Interviewer: What is the target, and where does the binder sit?

Designer: It is the MPN domain of the UPF0758 protein CD630_11440 from Clostridioides difficile. The site spans a helix, neighboring loops and the C-terminal tail. Structures and outcomes here are computed rather than measured, with each swap's effect inferred from the predicted interface.

Interviewer: The target sequence is: KIMNPWDIQRYYMDSLRYLKKEVFKAVLLNTKNEIISDVDVSIGTLSSSLVHPREVFKEAIRRSASKIIVMHNHPSGSVEPSREDKNITSRLIKCGEIIGIEIIDHIIIGDGLYFSFKENMII

The starting nanobody is: EVQLVESGGGLVQAGESLRLSCAASGSLDDFLSMGWYRQPPGKQREGVAAILSNGRLKYAESVKGRFAISKANAKNTVYLQMNSLRPEDTAVYYCKVFNMEGMYWGQGTQVTVSS

This is the structural model for those sequences.
Amino acid sequence: KIMNPWDIQRYYMDSLRYLKKEVFKAVLLNTKNEIISDVDVSIGTLSSSLVHPREVFKEAIRRSASKIIVMHNHPSGSVEPSREDKNITSRLIKCGEIIGIEIIDHIIIGDGLYFSFKENMII
Amino acid sequence: EVQLVESGGGLVQAGESLRLSCAASGSLDDFLSMGWYRQPPGKQREGVAAILSNGRLKYAESVKGRFAISKANAKNTVYLQMNSLRPEDTAVYYCKVFNMEGMYWGQGTQVTVSS
């Protein structure tokens, strides 16, 4: 059960922190905030063409998720959101509001560090 | 680049009110969030209140019903109205703006609430 950003980053830190390429992952949750599954949406440099809402939400709809946490790593180890990270996040939030499957956080994983959009009161 | 300057802090008695202001040197358009954080003595910085890009307001549970955040676009200013202040609200209060270009902080204003 996921209660806060620390819970989710703890489970994924070791699998993401050492990757040499960016991986964008959608973590699908049910109404009880339990992880149903996770899906790697994109591998490689993030862009709006590679992380398109249709790719994120088709898996959420297929799996009957009620909520989504999105995550990706920065191979550099830093956790500051890039302009593209912010663009992707804003787009996904708007789509989630329309579709009715909420994006409840975006978590960036660095080398032992994380940045949560929710903790920074952006979401 | 946005520069933020806080004002309105000071020493007050418990139960009194203060209004903090955060003047921005640049436009407050095109933001993802803007708001207030505080750092109590000996503790880590914590979120207090924010205005999100969709207009939603967020408050820390400890301040709900007592604090109100607002903005005046014509003045490029964000406000925090703090009512019913408690000694636990003693902290340095920081204004923050998060936009597409980066995350910007003010230098902080001290609020001290005595019993």
């Amino acid at each position: 059960k996921i209660m806060n950003p620390w819970d989710i980053q703890r489970y994924y830190m070791d699998s993401l922190r050492y990757l040499k390429k960016e991986v964008f992952k959608a973590v699908l949750l049910n109404t009880k905030n339990e992880i149903i599954s996770d899906v790697d949406v994109s591998i490689g440099t993030l862009s709006s063409s590679l992380v398109h809402p249709r790719e994120v939400f088709k898996e959420a709809i297929r799996r009957s998720a009620s909520k989504i946490i999105v995550m990706h790593n920065h191979p550099s180890g830093s956790v500051e959101p890039s302009r593209e990270d912010k663009n992707i996040t804003s787009r996904l939030i708007k789509c989630g509001e329309i579709i009715g499957i909420e994006i409840i956080d975006h978590i960036i994983i660095g080398d032992g560090l994380y940045f949560s959009f929710k903790e920074n009161m952006i979401i | 680049e946005v520069q933020l300057v806080e004002s309105g802090g000071g020493l007050v008695q418990a139960g009194e009110s203060l209004r903090l202001s955060c003047a921005a040197s640049g436009s407050l358009d095109d933001f993802l969030s803007m708001g207030w954080y505080r750092q109590p003595p000996g503790k880590q910085r914590e979120g207090v209140a924010a205005i999100l890009s969709n207009g939603r307001l967020k408050y820390a549970e400890s301040v709900k019903g007592r604090f109100a955040i607002s903005k005046a676009n014509a003045k490029n200013t964000v406000y925090l109205q703090m009512n019913s202040l408690r000694p636990e609200d003693t902290a340095v209060y920081y204004c923050k703006v998060f936009n597409m270009e980066g995350m910007y902080w003010g230098q902080g204003t001290q609020v001290t609430v005595s019993s």

How do they meet?

Designer: Numbering runs sequentially along each chain, not by an antibody scheme. The binder's F98, in CDR3, lies against target P81, K86, F117 and I122, while CDR1, CDR2 and framework Y37 meet the tail. Swaps are always on the binder, and each step builds on the current lead, the best design so far.

Interviewer: The first step makes R to K at position 56, N to D at 99 and E to D at 101. What happens?

Designer: Predicted affinity falls sharply, so the starting design stays. In CDR3, N99 has a backbone hydrogen bond to target K86 and E101 a salt bridge to target R83; R56 in CDR2 has no steady partner. A shorter acid may not reach R83, but the variant cannot be placed reliably.

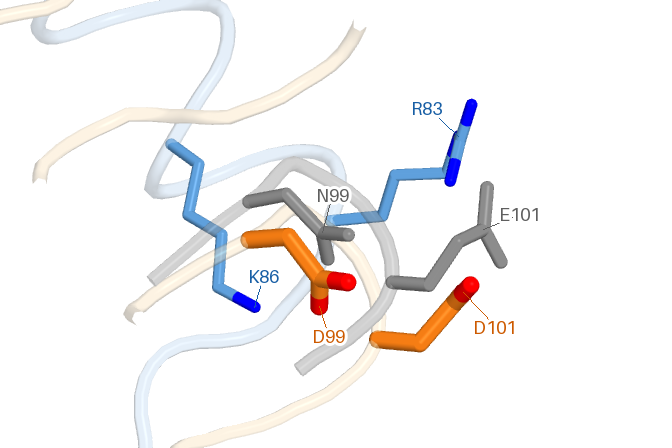
E to D at 101 and N to D at 99 near target R83 and K86, with old side chains gray, new ones orange and target residues blue. Here and below, any dashes link polar atoms that lie close in one sampled model; only those that persist from model to model count as bonds in the text.

Interviewer: And K to E at position 58, Y to R at 59 and F to Q at 98?

Designer: That is computed to be strongly unfavorable, with no dependable pose. In the current lead, K58 hydrogen-bonds to the backbone of target I123 and Y59 grazes target M121. Replacing the well-packed F98 ring with a polar amide is a plausible cost, though not isolated here.

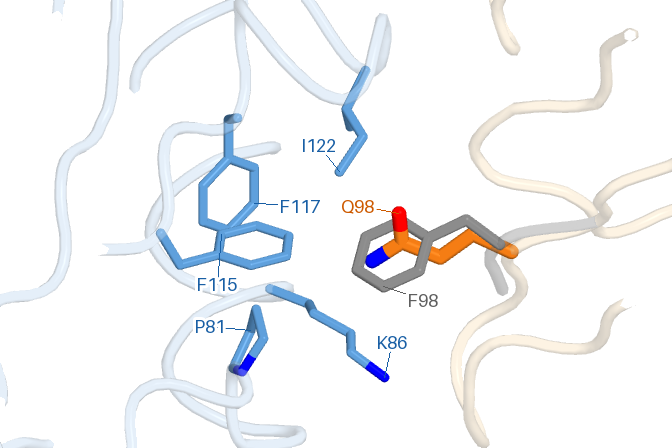
F to Q at 98, overlaid on the earlier pose, near target P81, K86, F117 and I122.

Interviewer: What about L to R at position 52, K to N at 58 and F to L at 98?

Designer: Predicted affinity rises, and this becomes the current lead. The binder shifts its pose. In CDR2, R52 keeps leucine's contact with target I123 and adds packing on I93, a salt bridge to E102 and a hydrogen bond to the I103 backbone. N58 now bonds to the target's K118 backbone and rests against K118 and M121. These gains may outweigh the looser fit of L98, which only brushes the target.

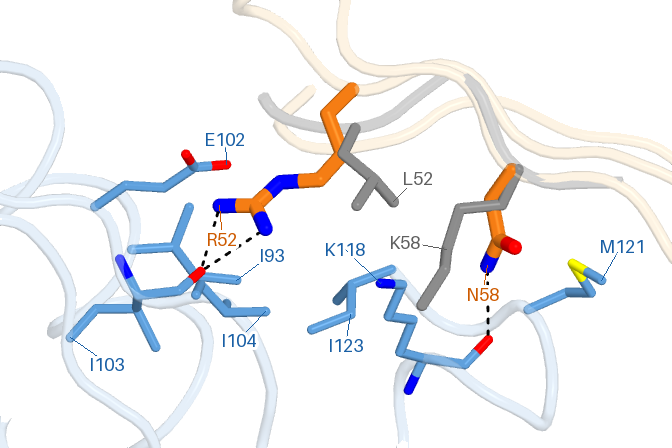
L to R at 52 and K to N at 58, with the old binder overlaid on the new pose, near target I93, E102, K118 and I123.

Interviewer: Next comes L to Y at position 32, A to W at 50 and L to F at 98.

Designer: These are predicted to destabilize the complex greatly, and are dropped. L32 in CDR1 lies against target S90 and K94, and A50 in CDR2 against target M121. Tryptophan may not fit where alanine sits, but no trustworthy pose emerges to show it.

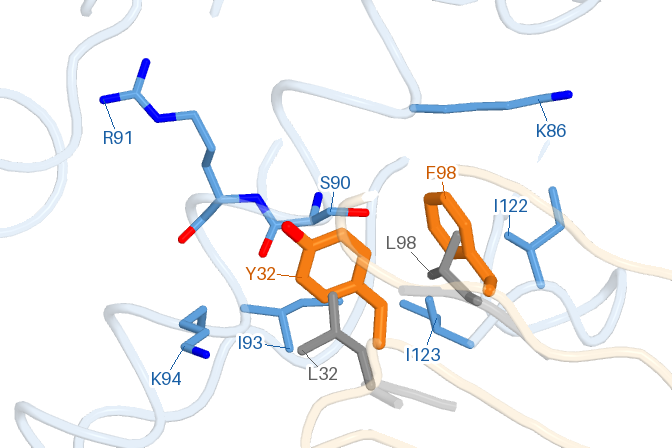
L to Y at 32 and L to F at 98, overlaid on the earlier pose, near target S90, K94 and I122.

Interviewer: How about L to F at position 32, R to Q at 56 and Y to S at 59?

Designer: Predicted affinity falls steeply, leaving the current lead in place. Since the shift, R56 forms a salt bridge with target E102, which neutral glutamine cannot supply. That is one candidate cause, though the variant's placement is uncertain.

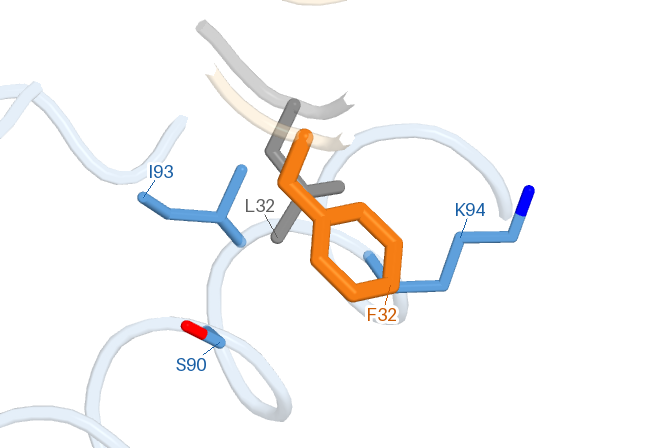
L to F at 32 beside target S90, I93 and K94.

Interviewer: What do S to R at position 53 and L to F at 98 do?

Designer: They are predicted to stabilize the complex, and both carry forward. In CDR2, serine's hydrogen bond to target E97 becomes a salt bridge from arginine. F98 presses against target K86, S90, I122 and I123, where leucine hardly reaches. Charge pairing and fuller packing may both contribute.

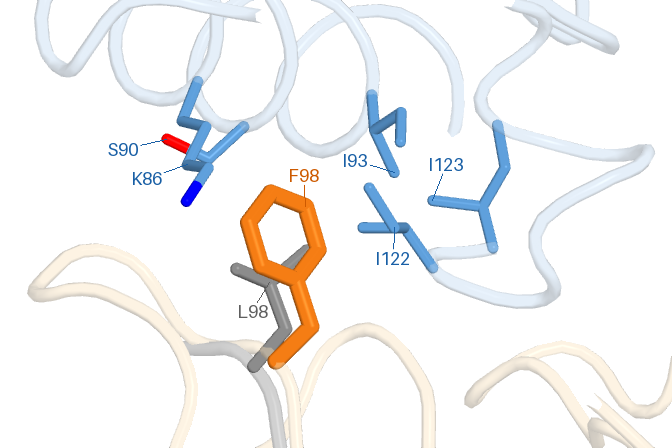
L to F at 98 among target K86, S90, I122 and I123.

Interviewer: Then L to F at position 32, N to L at 54 and F to W at 98?

Designer: The set is computed to be favorable and makes a new current lead. W98 retains phenylalanine's partners and adds target T89, I93 and F117, its larger ring spanning helix and tail. F32 covers target S90, I93 and K94, as leucine does. Position 54 trades a hydrogen bond to target E102 for packing on E97. Tryptophan's reach is an appealing explanation, but the credit is shared.

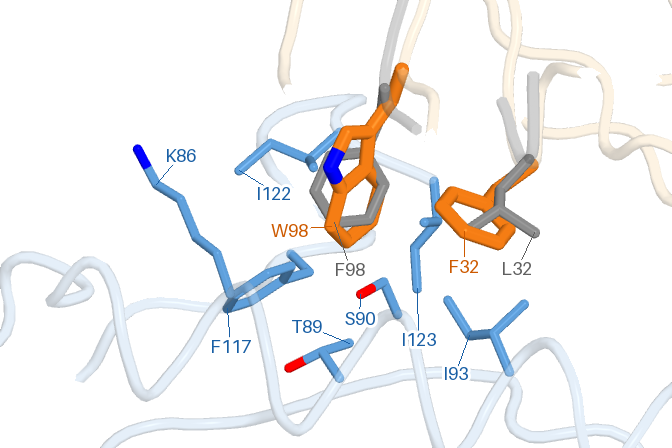
F to W at 98 and L to F at 32 near target T89, S90, I93 and F117.

Interviewer: What follows from S to T at position 33, N to K at 58 and M to F at 103?

Designer: A large fall in predicted affinity, with no reliable pose. S33 hydrogen-bonds to the target's backbone at I122, and N58 at K118 and I123, while M103 makes only glancing contact. Bulkier side chains may disturb that close hold on the tail.

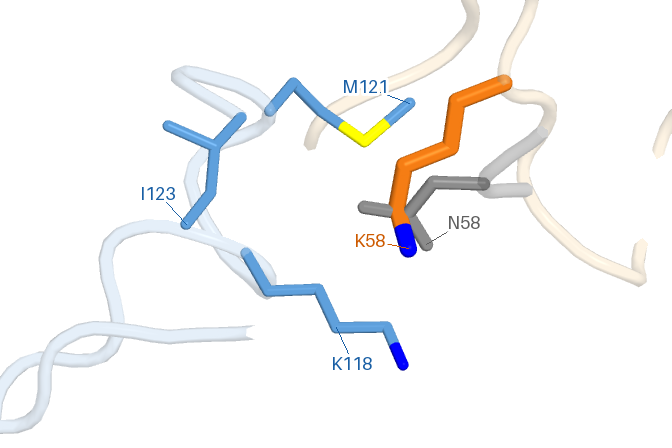
N to K at 58 beside target K118, M121 and I123.

Interviewer: And R to L at position 52, N to K at 58 and W to F at 98?

Designer: Restoring those starting residues is computed to be highly unfavorable. The pose is unresolved, but leucine cannot pair with target E102, and phenylalanine offers less surface to helix and tail.

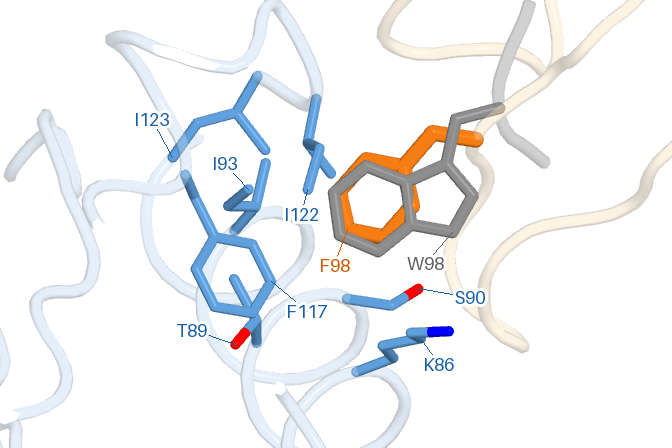
W to F at 98 among target T89, I93, F117 and I122.

Interviewer: How do F to Y at position 32 and L to I at 54 fare?

Designer: Predicted affinity falls, so neither is kept. Y32 still meets target S90 but loses I93 and K94, perhaps because its hydroxyl is awkward to accommodate. I54 touches target E102 as well as E97, while the binder's R52 and R56 lose some packing. Either swap could be responsible.

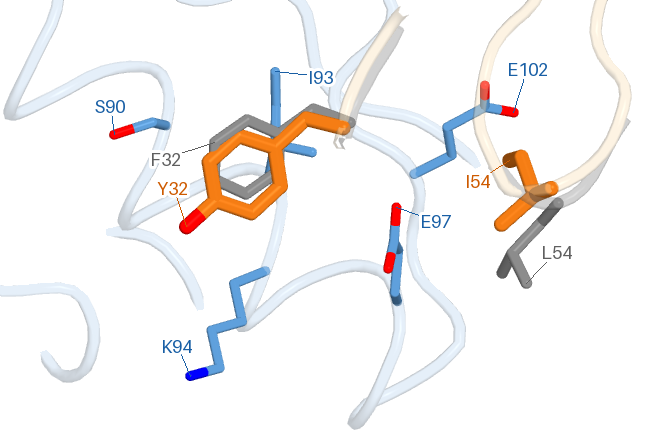
F to Y at 32 and L to I at 54 near target S90, I93, K94, E97 and E102.

Interviewer: What about R to Y at position 52 with R to K at 53?

Designer: The pair is predicted to destabilize the complex severely. These arginines form salt bridges with target E102 and E97, respectively. Tyrosine lacks the charge, and lysine has less reach and hydrogen-bonding capacity, though without a credible pose this explanation is inference.

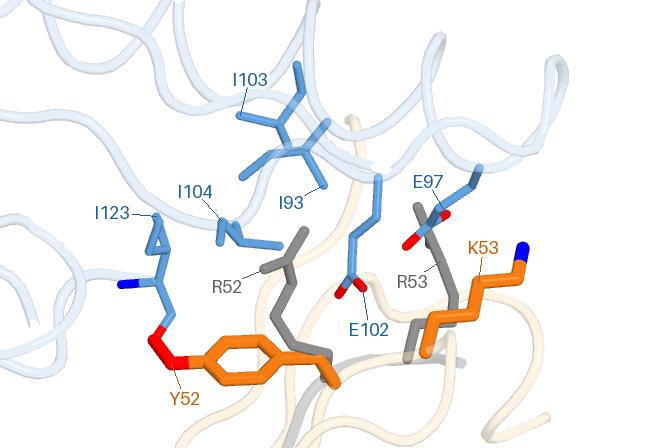
R to Y at 52 and R to K at 53 near target I93, E97 and E102.

Interviewer: Suppose the step is just R to L at position 52 and W to F at 98?

Designer: Predicted affinity drops far below the current lead's, and the pose is again uncertain. N58 is intact this time, so giving up the arginine and tryptophan together is enough to do the damage.

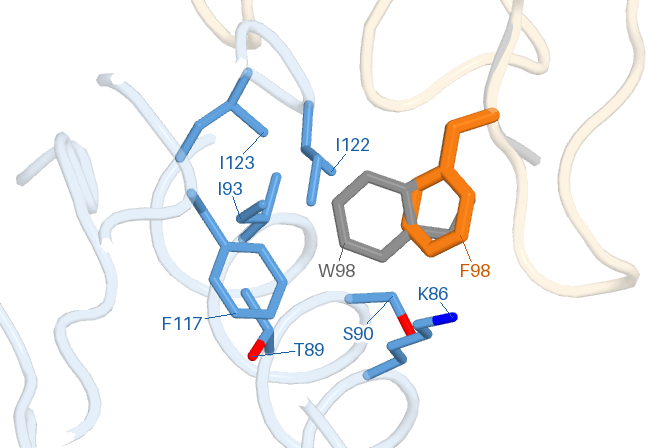
W to F at 98, overlaid on the earlier pose, near target T89, I93 and F117.

Interviewer: Now F to S at position 32, A to V at 50 and R to K at 56?

Designer: That is computed to be very unfavorable. S32 hydrogen-bonds to target S90 but gives up the ring's packing along the helix. V50 fits closer to target M121 and I123, and K56 keeps the salt bridge to target E102 while losing I104. The binder's Y37 and R52 also lose contacts, so the cost may be spread out.

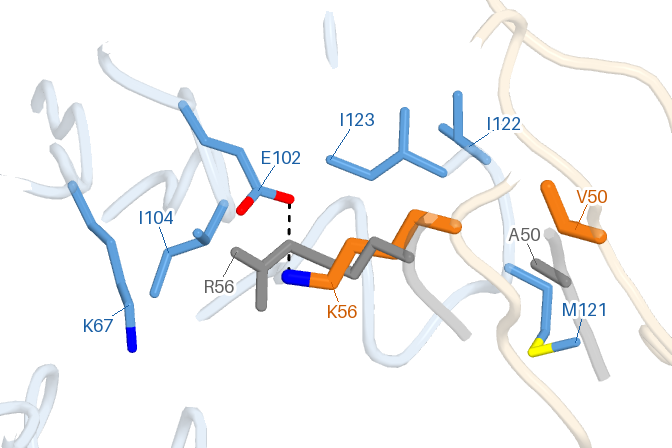
R to K at 56 and A to V at 50 near target E102, I104, M121 and I123.

Interviewer: And R to K at position 52, L to F at 54 and Y to D at 59?

Designer: Predicted affinity falls a long way. Lysine keeps the charge but may not engage target E102 and the I103 backbone together, and phenylalanine may crowd target E97. With no settled pose, the contacts cannot decide.

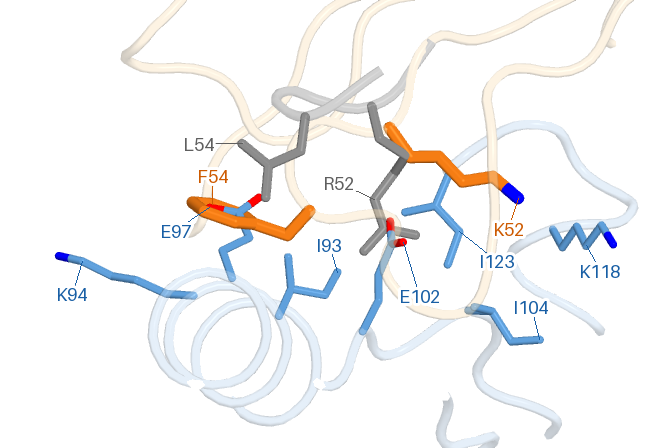
R to K at 52 and L to F at 54, overlaid on the earlier pose, near target I93, E97 and E102.

Interviewer: What comes of F to S at position 32, R to L at 52 and W to F at 98?

Designer: They are predicted to destabilize the complex heavily. S32 bonds to target S90, L52 retains only target I123, and F98 no longer reaches target T89 or F117. Each also loses target I93, suggesting that covering this hydrophobic residue matters.

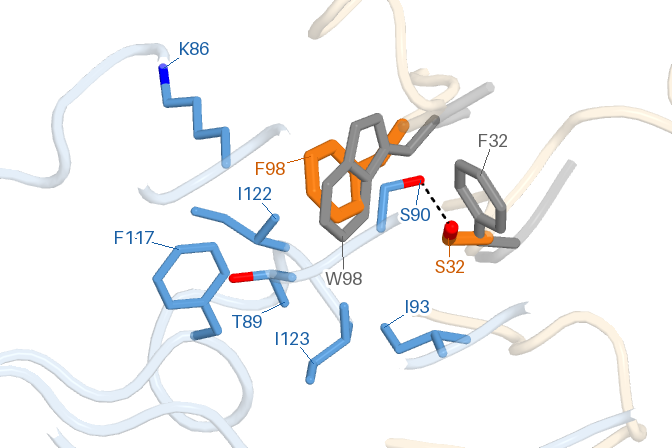
W to F at 98 and F to S at 32 near target T89, S90, I93 and F117.

Interviewer: How about N to Y at position 58 and Y to H at 59?

Designer: This is computed to be strongly unfavorable, with no convincing placement. Y59 only skims target M121, so the likelier cause is replacing N58's compact amide, bonded to the tail's backbone, with a bulky ring.

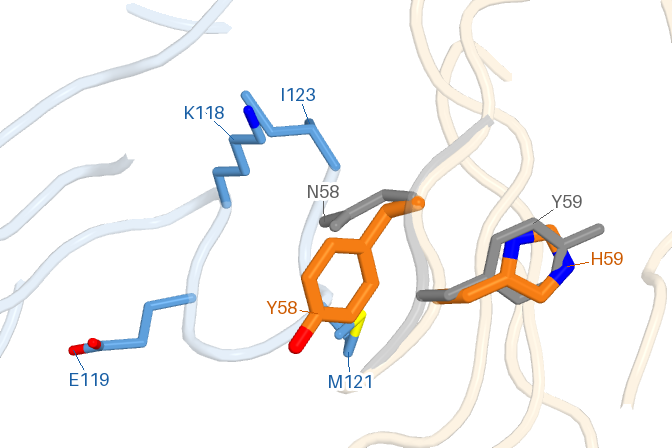
N to Y at 58 and Y to H at 59, overlaid on the earlier pose, near target K118, M121 and I123.

Interviewer: Which design is best overall?

Designer: The one from the seventh step, carrying F32, R52, R53, L54, N58 and W98. Its predicted affinity is far above the starting design's, and its interface is modelled with confidence. Its sequence is: EVQLVESGGGLVQAGESLRLSCAASGSLDDFFSMGWYRQPPGKQREGVAAIRRLGRLNYAESVKGRFAISKANAKNTVYLQMNSLRPEDTAVYYCKVWNMEGMYWGQGTQVTVSS

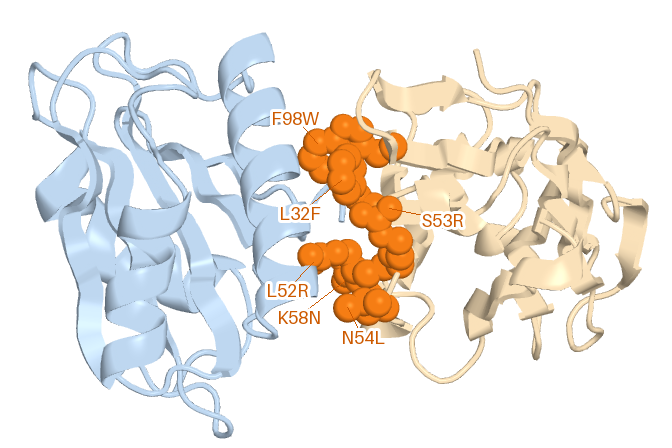
The whole final complex, target pale blue and binder pale orange, with side chains that differ from the start as orange spheres.

Interviewer: So what does this target want from a binder?

Designer: The predictions favor large aromatics around target I93: W98 between helix and tail, and F32 along the helix. They favor arginines at binder positions 52, 53 and 56 facing target E97 and E102, with L54 packed alongside. The tail's backbone calls for hydrogen-bonding partners, supplied by the binder's S33, Y37, N58 and K96.

Because the swaps come in groups, individual preferences remain inferences. With that caution, the predictions favor avoiding serine or tyrosine at 32, added bulk at 33, 50 or 58, smaller side chains at 98, and replacement of those arginines, even by lysine.